The target was a YgdI/YgdR family lipoprotein from Verrucomicrobiaceae.

Target sequence: MIQRFCFALAALAMLACTSCSSSHYKITLRDGREFMTASKPEYNSKTGYYKFRALNDKDALIRSDEILMMNEL

Starting antibody Fv: VH: EVQLQESGPSLVKPSQTLSLTCSVTGDSITSGLWSWIRKFPGNKLEYMGYILGSGSTNYHPSLKSRISITRDTSKNQYYLQLNSVTTEDTATYYCARALKNYWGQGTSVTVSS VL: DIVLTQSPATLSVTPGDSVSLSCRASQSISSVLHWYQQKSHESPRLLIKYASTLQSGIPSRFSGSGSGTDFTLSINSVETEDFGMYFCQQIRSLPFTFGGGTKLEIK

Here is the predicted structure of the unmutated complex.
Amino acid sequence: MIQRFCFALAALAMLACTSCSSSHYKITLRDGREFMTASKPEYNSKTGYYKFRALNDKDALIRSDEILMMNEL
Amino acid sequence: EVQLQESGPSLVKPSQTLSLTCSVTGDSITSGLWSWIRKFPGNKLEYMGYILGSGSTNYHPSLKSRISITRDTSKNQYYLQLNSVTTEDTATYYCARALKNYWGQGTSVTVSS
Amino acid sequence: DIVLTQSPATLSVTPGDSVSLSCRASQSISSVLHWYQQKSHESPRLLIKYASTLQSGIPSRFSGSGSGTDFTLSINSVETEDFGMYFCQQIRSLPFTFGGGTKLEIK
């Protein structure tokens, strides 16, 4: 069973939080890898991927089912 | 309200280790990104590194061989160790959750024989 | 490392003047740049986040603009409490870096 985290990133974040201004998140993958973002992760429901810019200057595409958690830094 | 407070010696001799403590109140350090930043004489700022709530660290490349950032989640504190200091390490040291604009007041450290 | 170059190094003004402070990055940082004010014996104070977003509690005479490599902090009608140091910081790429600062001083 794949569950979406959490608070502000899904459709609820678009509806509920107009002051969520952070671009910096830690993404933890189920395999233990961690990414630090420099842009707010954006979900594409047609592909099932999150897209973001990592702090190492590279764009990343990560499938939502590979993500364990996202935490605002 | 989140508050950070630096503590430690104000004078350290060359070749010794500088050790500072950041005490955090108003939020838990078990999540977030917790930084050490210093300001040199002449108003130059340097981002030294951070520790995440998980314990993972990242250090400025120029300091990597001498710096250690650690934490004690039960005390809600995180720490800076800077080994083998020289007079070039004289600065005001800040602990910060800078991405959220929370800063300690700063502590002045002089490295002198 | 991404180098941020701030200019001018010192800006001498009379209260009521309007000023612009420049920050230029050695490579694109999109809009992932913050502006800080630091007065003597105080910690840095966030003014503008992500190039153009005014931080809550900061007077509206402060504004930020720019994207990519060229960024500007503007102060419309400087007040006496505005004198001090101004720093830009990029938080796009590790290591995070600061500009060298601009000193805003009374003429």

Every structure and binding outcome here was predicted by computation, and none was measured.

The first candidate changed L:Ser93 to Arg, and computed binding went up. (H: and L: mark the antibody's heavy and light chains, each numbered sequentially; residues without a prefix are the target's.) The serine, in CDR-L3, had only grazed Leu55 and Asp57. Arginine lay against Asp57 and formed a salt bridge, so its length and positive charge probably explained the gain. L:Tyr50 also picked up Ser21. This design became the reference, the one to beat and to build on.

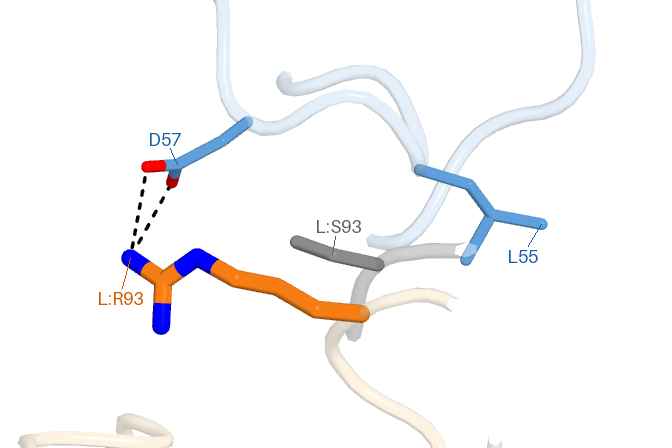
L:Ser93 to Arg beside Leu55 and Asp57, with the old side chain gray, the new one orange and target residues blue. The close-ups each come from a single predicted structure, whose polar contacts are dashed; the text goes by what most predictions agree on, which may be fewer bonds.

Next came H:Ser54 to Arg with L:Gln27 to Arg, a pair expected to enhance affinity. In CDR-H2, where serine had brushed Glu34, arginine rested against Thr28 and Glu34 and hydrogen-bonded to the latter through its backbone. Neither residue at L:27 held a steady contact. The pose moved: H:Thr30 gained a backbone hydrogen bond to Lys26, H:Leu52 traded Met36 for Glu34 and Phe35, and H:Lys100 lost its salt bridge to Glu72. Neither change was tested alone, and both were carried forward.

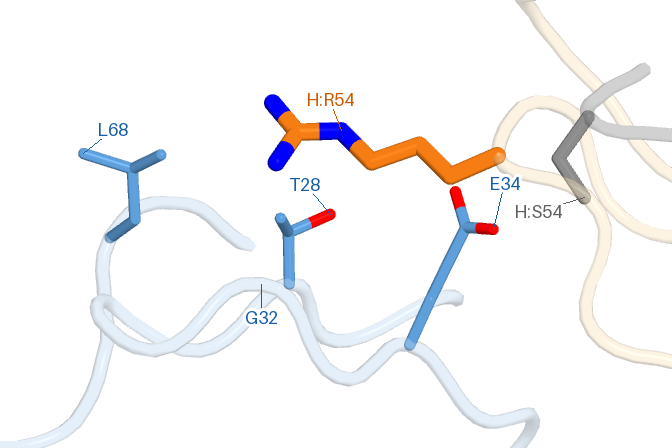
H:Ser54 to Arg, with Thr28, Gly32, Glu34 and Leu68.

With H:Tyr50 to Lys, H:Gly53 to Ala and L:Ser30 to Arg, the antibody was far less likely to bind, by the model. The original residues had made only glancing contacts: H:Tyr50 with Met36 and Leu55, H:Gly53 with Glu34, and L:Ser30 with Ser22. The candidate could not be placed reliably on the target. A charge beside two hydrophobic side chains may have been costly, but any of the changes could have been responsible.

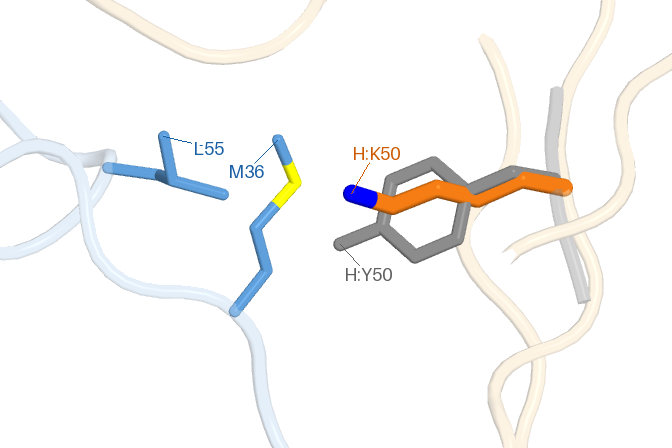
H:Tyr50 to Lys, laid onto the earlier pose beside Met36 and Leu55.

Changing L:Tyr50 to Leu sent computed binding sharply down. This CDR-L2 tyrosine had lain along Ser22, Ser23 and His24, hydrogen-bonding to both the backbone and side chain of His24. Leucine has no polar group to offer such a stretch, which may be why no convincing complex emerged.

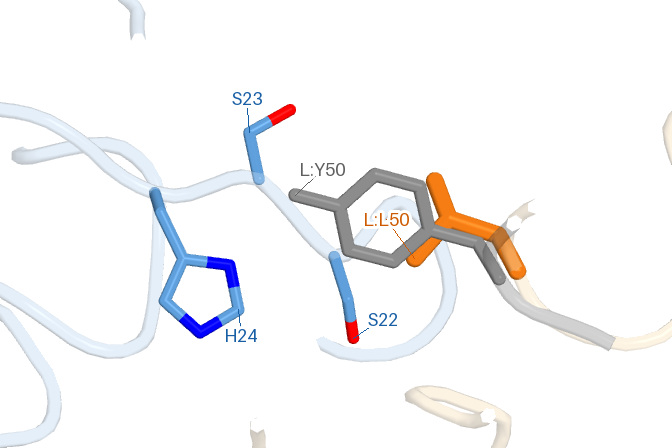
L:Tyr50 to Leu, laid onto the earlier pose along Ser22, Ser23 and His24.

In CDR-H3, H:Leu99 to Ile together with H:Lys100 to His was expected to reduce affinity greatly. The leucine had nestled against His24 and Leu73, while the lysine just reached Leu73. The candidate's position was too uncertain to show new contacts. Isoleucine branches closer to the backbone, and histidine is shorter than lysine and mostly uncharged, so either could have upset the fit.

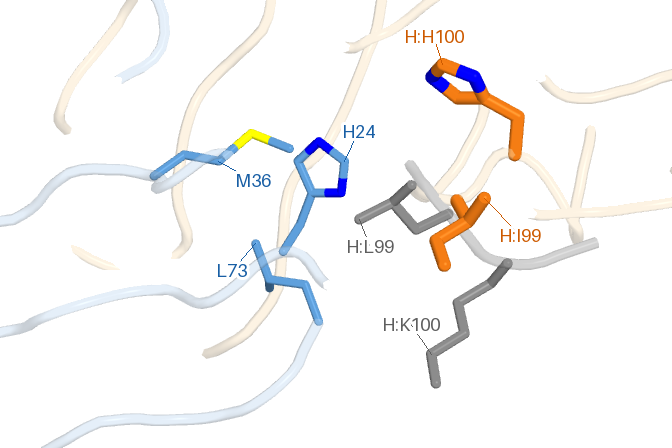
H:Leu99 to Ile and H:Lys100 to His, laid onto the earlier pose near His24, Met36 and Leu73.

A candidate combining H:Ser31 to Ile, L:Tyr50 to Lys and L:Ile91 to Thr left computed binding about level. H:Ile31 lost the serine's faint touch on Lys26. L:Lys50 gave up the tyrosine's broad contact but hydrogen-bonded to Ser23. L:Thr91 kept the backbone hydrogen bond to His24 and replaced isoleucine's packing there with a side-chain hydrogen bond. These polar contacts may have offset the missing ring, but the reference stayed as it was.

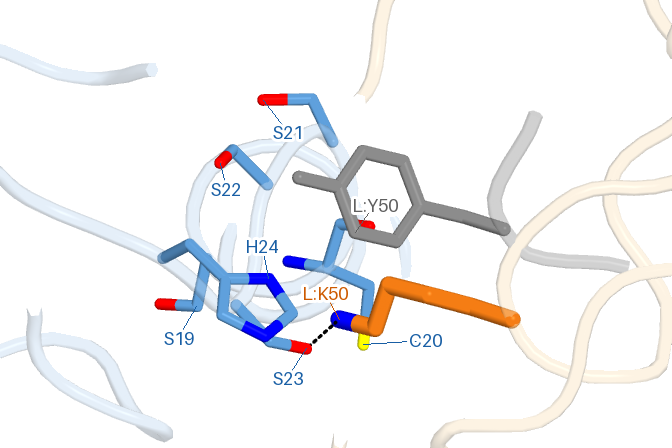
L:Tyr50 to Lys, with the target stretch from Ser19 to His24.

After L:Leu94 to Tyr, the model judged binding much less likely. This CDR-L3 leucine had met Leu55 both through side-chain packing and through a hydrogen bond between their backbones. No dependable pose was found with tyrosine, whose larger, rigid ring perhaps could not fit with the backbones so close.

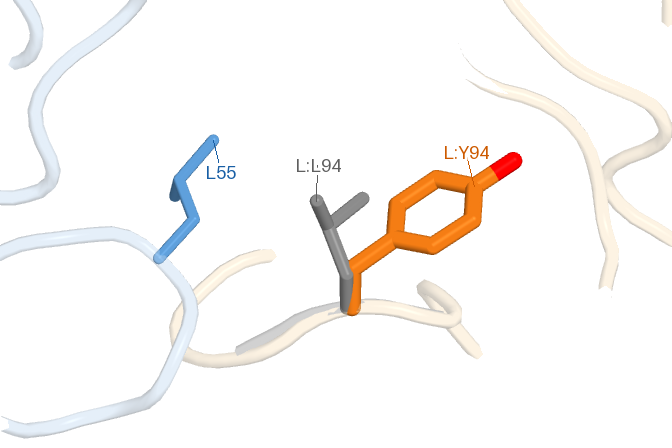
L:Leu94 to Tyr, laid onto the earlier pose next to Leu55.

H:Leu52 to Asn lowered computed binding. The leucine had leaned on Glu34 and Phe35, whereas asparagine sat against Met36 in a shifted pose. H:Arg54 gained a salt bridge to Glu34, but hydrogen bonds from H:Arg54 and H:Ser56 to that residue disappeared, as did the one from H:Thr30 to Lys26. The short amide found no hydrogen-bond partner on the target, so it may have brought polarity without a return.

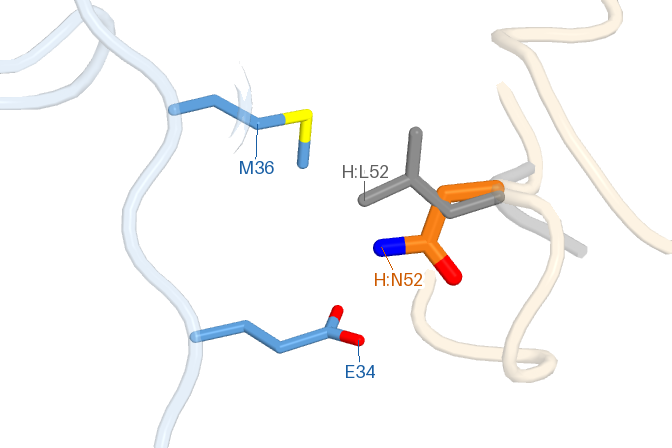
H:Leu52 to Asn near Glu34 and Met36, with the old binder laid onto the new pose.

Rewriting CDR-L3 with L:Ile91 to Asn, L:Arg92 to Tyr and L:Arg93 to Ser was expected to reduce affinity severely. L:Ile91 had held His24, L:Arg92 had formed a salt bridge with Asp57 despite lying near the like-charged Arg53, and L:Arg93 had rested on Asp57. The model could not settle on a complex. Removing both positive charges beside Asp57 was a plausible cause, though the change at L:91 could also have contributed.

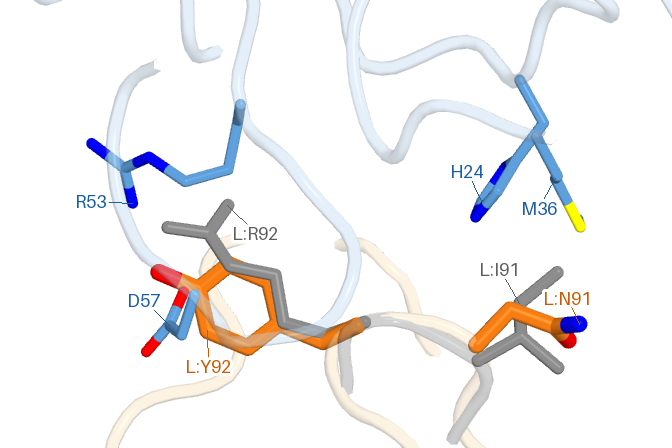
L:Arg92 to Tyr and L:Ile91 to Asn, laid onto the earlier pose with His24, Met36, Arg53 and Asp57.

Computed binding fell steeply with H:Gly53 to Leu, L:Tyr50 to Ala and L:Phe96 to Leu. The glycine had sat at the edge of Glu34, the tyrosine along Ser22 to His24, and the phenylalanine against Met36 and Leu55. The candidate had no trustworthy pose. It had lost two aromatic rings from the interface and added bulk where there had been no side chain, so the blame could not be divided.

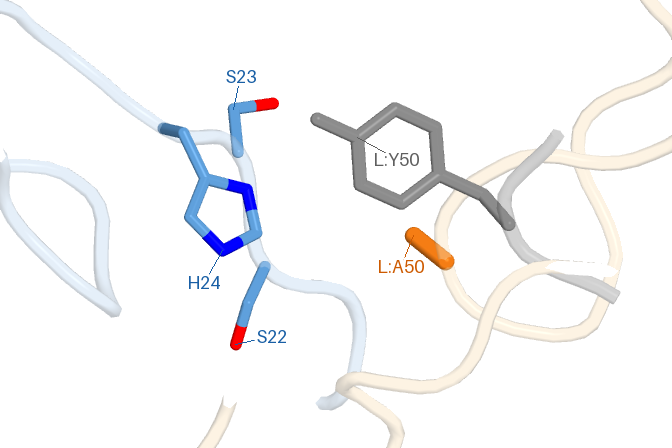
L:Tyr50 to Ala, with Ser22, Ser23 and His24.

The set of H:Gly32 to Ser, H:Leu52 to Glu and H:Gly53 to Ala made binding less likely, by the model. H:Ser32 lost the glycine's light contacts with Lys26 and Leu73, and H:Ala53 skimmed Lys26 instead of Glu34. In a shifted pose, H:Glu52 left the leucine's place on Glu34 and Phe35 to lie against Met36 and form a salt bridge with Lys26. It remained close to the negative Glu34, however, and repulsion may have cancelled the benefit. Replacing two flexible glycines could also have mattered.

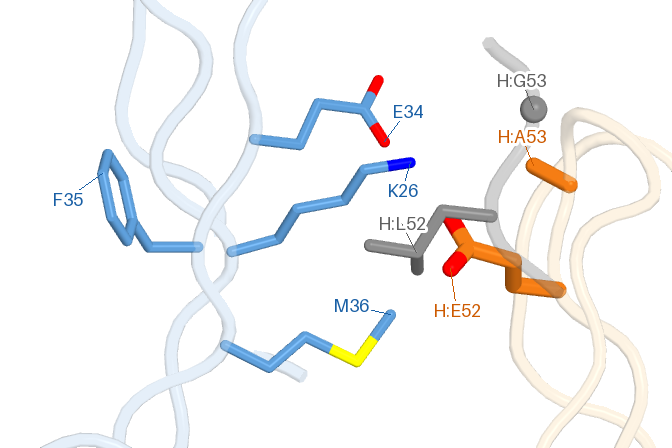
H:Leu52 to Glu and H:Gly53 to Ala, with Lys26, Glu34, Phe35 and Met36.

H:Tyr50 to Ser, on its own, was expected to enhance affinity. The tyrosine had been only marginally in touch with Met36 and Leu55, and serine made no lasting contact at all. The pose adjusted, though: H:Leu52 returned from Glu34 to Met36, and H:Lys100 regained its salt bridge with Glu72 and hydrogen-bonded to the backbone of Leu73. H:Thr30 let go of Lys26, and H:Leu33 of Leu73. Removing a bulky, little-used ring apparently let the heavy chain sit more favorably. This candidate became the reference.

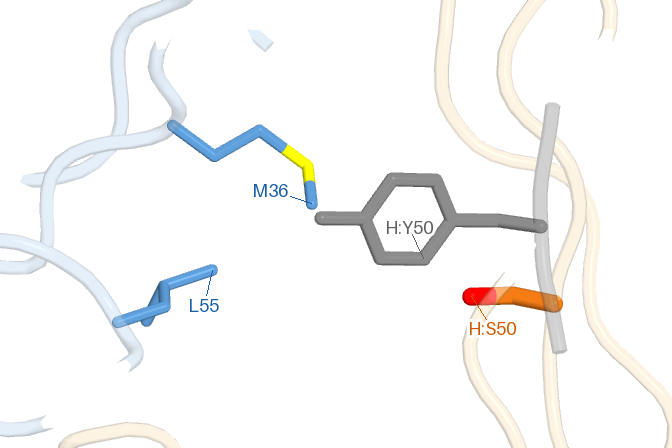
H:Tyr50 to Ser, with Met36 and Leu55.

On that background, L:Tyr50 to Leu was tried again, and computed binding again dropped a long way. This time the contacts could be read. Tyrosine had covered Ser22 to His24, hydrogen-bonding to the Ser23 backbone and to His24. Leucine touched Ser21 and Ser23 but made no hydrogen bonds and missed His24, suggesting that nonpolar contact alone was not enough here.

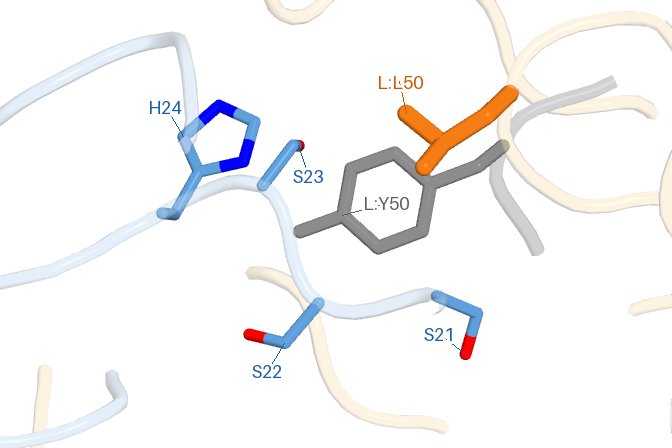
L:Tyr50 to Leu, with Ser21, Ser22, Ser23 and His24.

The model made binding far less likely for L:Phe96 to Tyr. The phenylalanine, in CDR-L3, had pressed against Leu55, and the candidate yielded no credible pose. Only a hydroxyl had been added, which suggested that this hydrophobic spot lacked either the room or a polar partner for it.

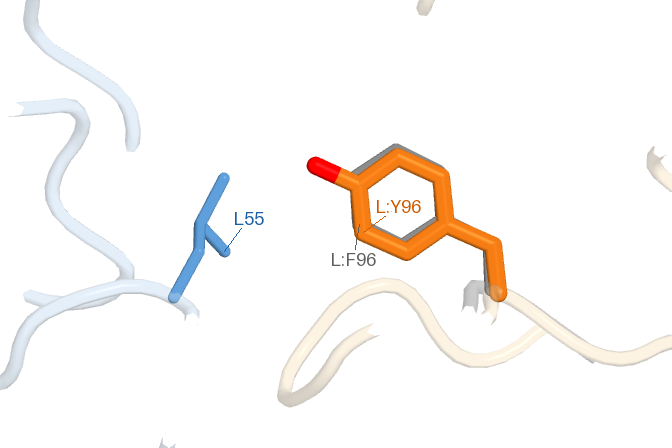
L:Phe96 to Tyr, laid onto the earlier pose beside Leu55.

L:Tyr50 to Trp was expected to reduce affinity by a wide margin. Tyrosine's contacts from Ser22 to His24 gave way to a complex too uncertain to interpret. Tryptophan is aromatic and can donate a hydrogen bond, but it is wider and holds its donor elsewhere, so size and geometry probably both counted.

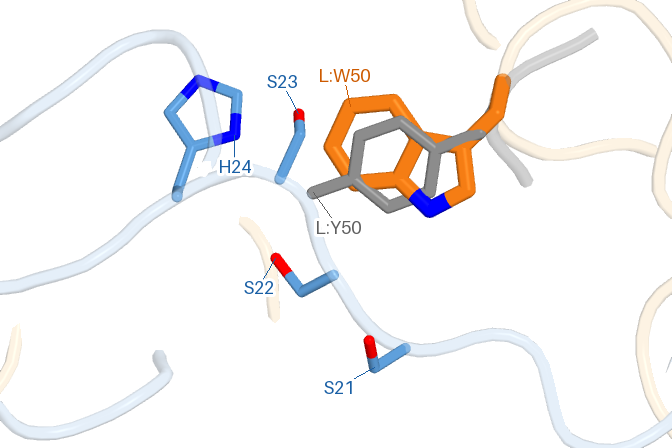
L:Tyr50 to Trp, with Ser21, Ser22, Ser23 and His24.

When H:Leu33 to Arg was combined with L:Arg27 to Ile and L:Arg93 to Lys, computed binding plunged. In the reference, H:Leu33 of CDR-H1 lay on Met36, and both arginines formed salt bridges with Asp57, which L:Arg27 had by now come to reach. No reliable arrangement was found for the candidate. A charge against methionine and a looser hold on Asp57 were both possible causes, and neither was isolated.

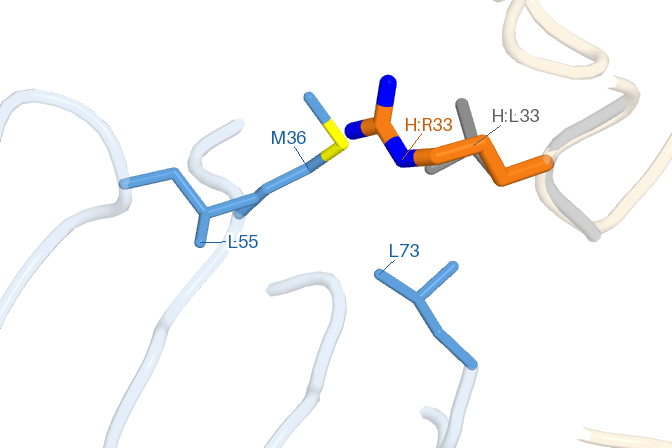
H:Leu33 to Arg, laid onto the earlier pose near Met36, Leu55 and Leu73.

With L:Tyr50 to Asn, binding was much less likely, by the model. Asparagine only brushed Ser23, keeping neither the tyrosine's packing nor its hydrogen bonds to Ser23 and His24. H:Lys100 also lost its salt bridge to Glu72. Polarity seemed of little use on a side chain too short to deliver it.

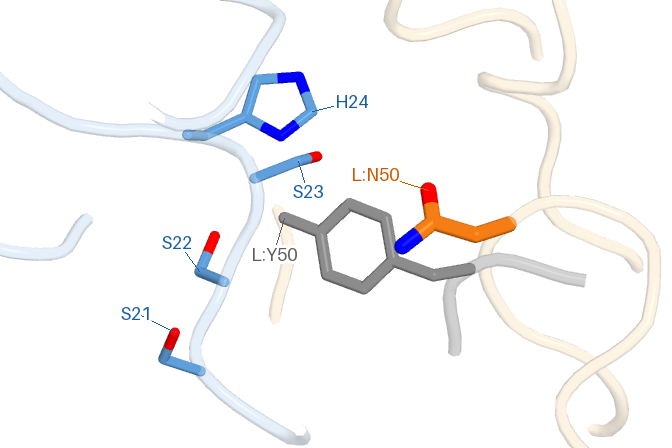
L:Tyr50 to Asn, with Ser21, Ser22, Ser23 and His24.

H:Leu52 to Gln, H:Arg54 to Ser and L:Arg27 to Tyr together raised computed binding. Glutamine replaced leucine's packing against Lys26 and Met36 with a hydrogen bond to Lys26. Being longer than asparagine and lacking glutamate's charge, it may have suited the space between Lys26 and Glu34. H:Ser54 gave up the arginine's contact with Glu34 and its hydrogen bond to the Gly32 backbone, and only grazed Lys26. In CDR-L1, L:Tyr27 hydrogen-bonded to Asp57 in place of the salt bridge. No single change could be credited, and all were kept.

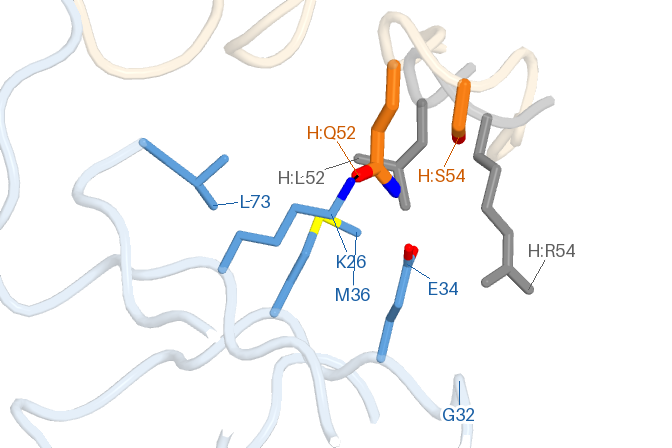
H:Leu52 to Gln and H:Arg54 to Ser, with Lys26, Gly32, Glu34, Met36 and Leu73.

That candidate was the best overall, with computed binding far above the start, although its predicted interface was only moderately confident. It differed from the starting antibody by H:Tyr50 to Ser, H:Leu52 to Gln, L:Gln27 to Tyr and L:Ser93 to Arg, with H:54 back at serine.

Final sequence: VH: EVQLQESGPSLVKPSQTLSLTCSVTGDSITSGLWSWIRKFPGNKLEYMGSIQGSGSTNYHPSLKSRISITRDTSKNQYYLQLNSVTTEDTATYYCARALKNYWGQGTSVTVSS VL: DIVLTQSPATLSVTPGDSVSLSCRASYSISSVLHWYQQKSHESPRLLIKYASTLQSGIPSRFSGSGSGTDFTLSINSVETEDFGMYFCQQIRRLPFTFGGGTKLEIK

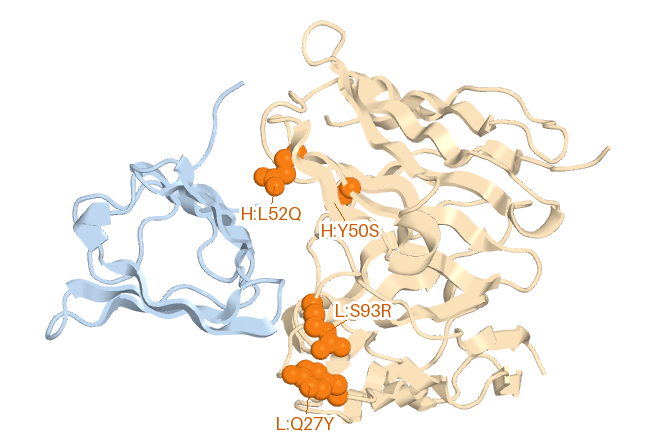
The whole final complex, with the target pale blue, the binder pale orange and side chains that differ from the start as orange spheres.

What, then, did this target want? Along Ser22 to His24, the predictions favored tyrosine at L:50, long enough to pack and hydrogen-bond at once, with L:Ile91 and H:Leu99 also meeting His24. Leucine, asparagine and tryptophan at L:50 each cost much of the computed binding, and lysine held level only in a candidate that also carried L:Thr91 and H:Ile31. Around Leu55 and Met36, the predictions favored closely fitted nonpolar side chains: L:Leu94, L:Phe96 and H:Leu33. Tyrosine at either L:94 or L:96 was a change to avoid.

At the charged sites, they favored L:Arg92 and L:Arg93 facing Asp57, supported by a hydrogen bond from L:Tyr27, and H:Lys100 facing Glu72. Near Lys26, the best design used a neutral glutamine at H:52, whereas candidates with the shorter asparagine or the acidic glutamate fared worse. Finally, the predictions favored leaving room in CDR-H2, with a small serine at H:50. Every candidate that enlarged H:Gly53 also lost computed binding, though always alongside other changes.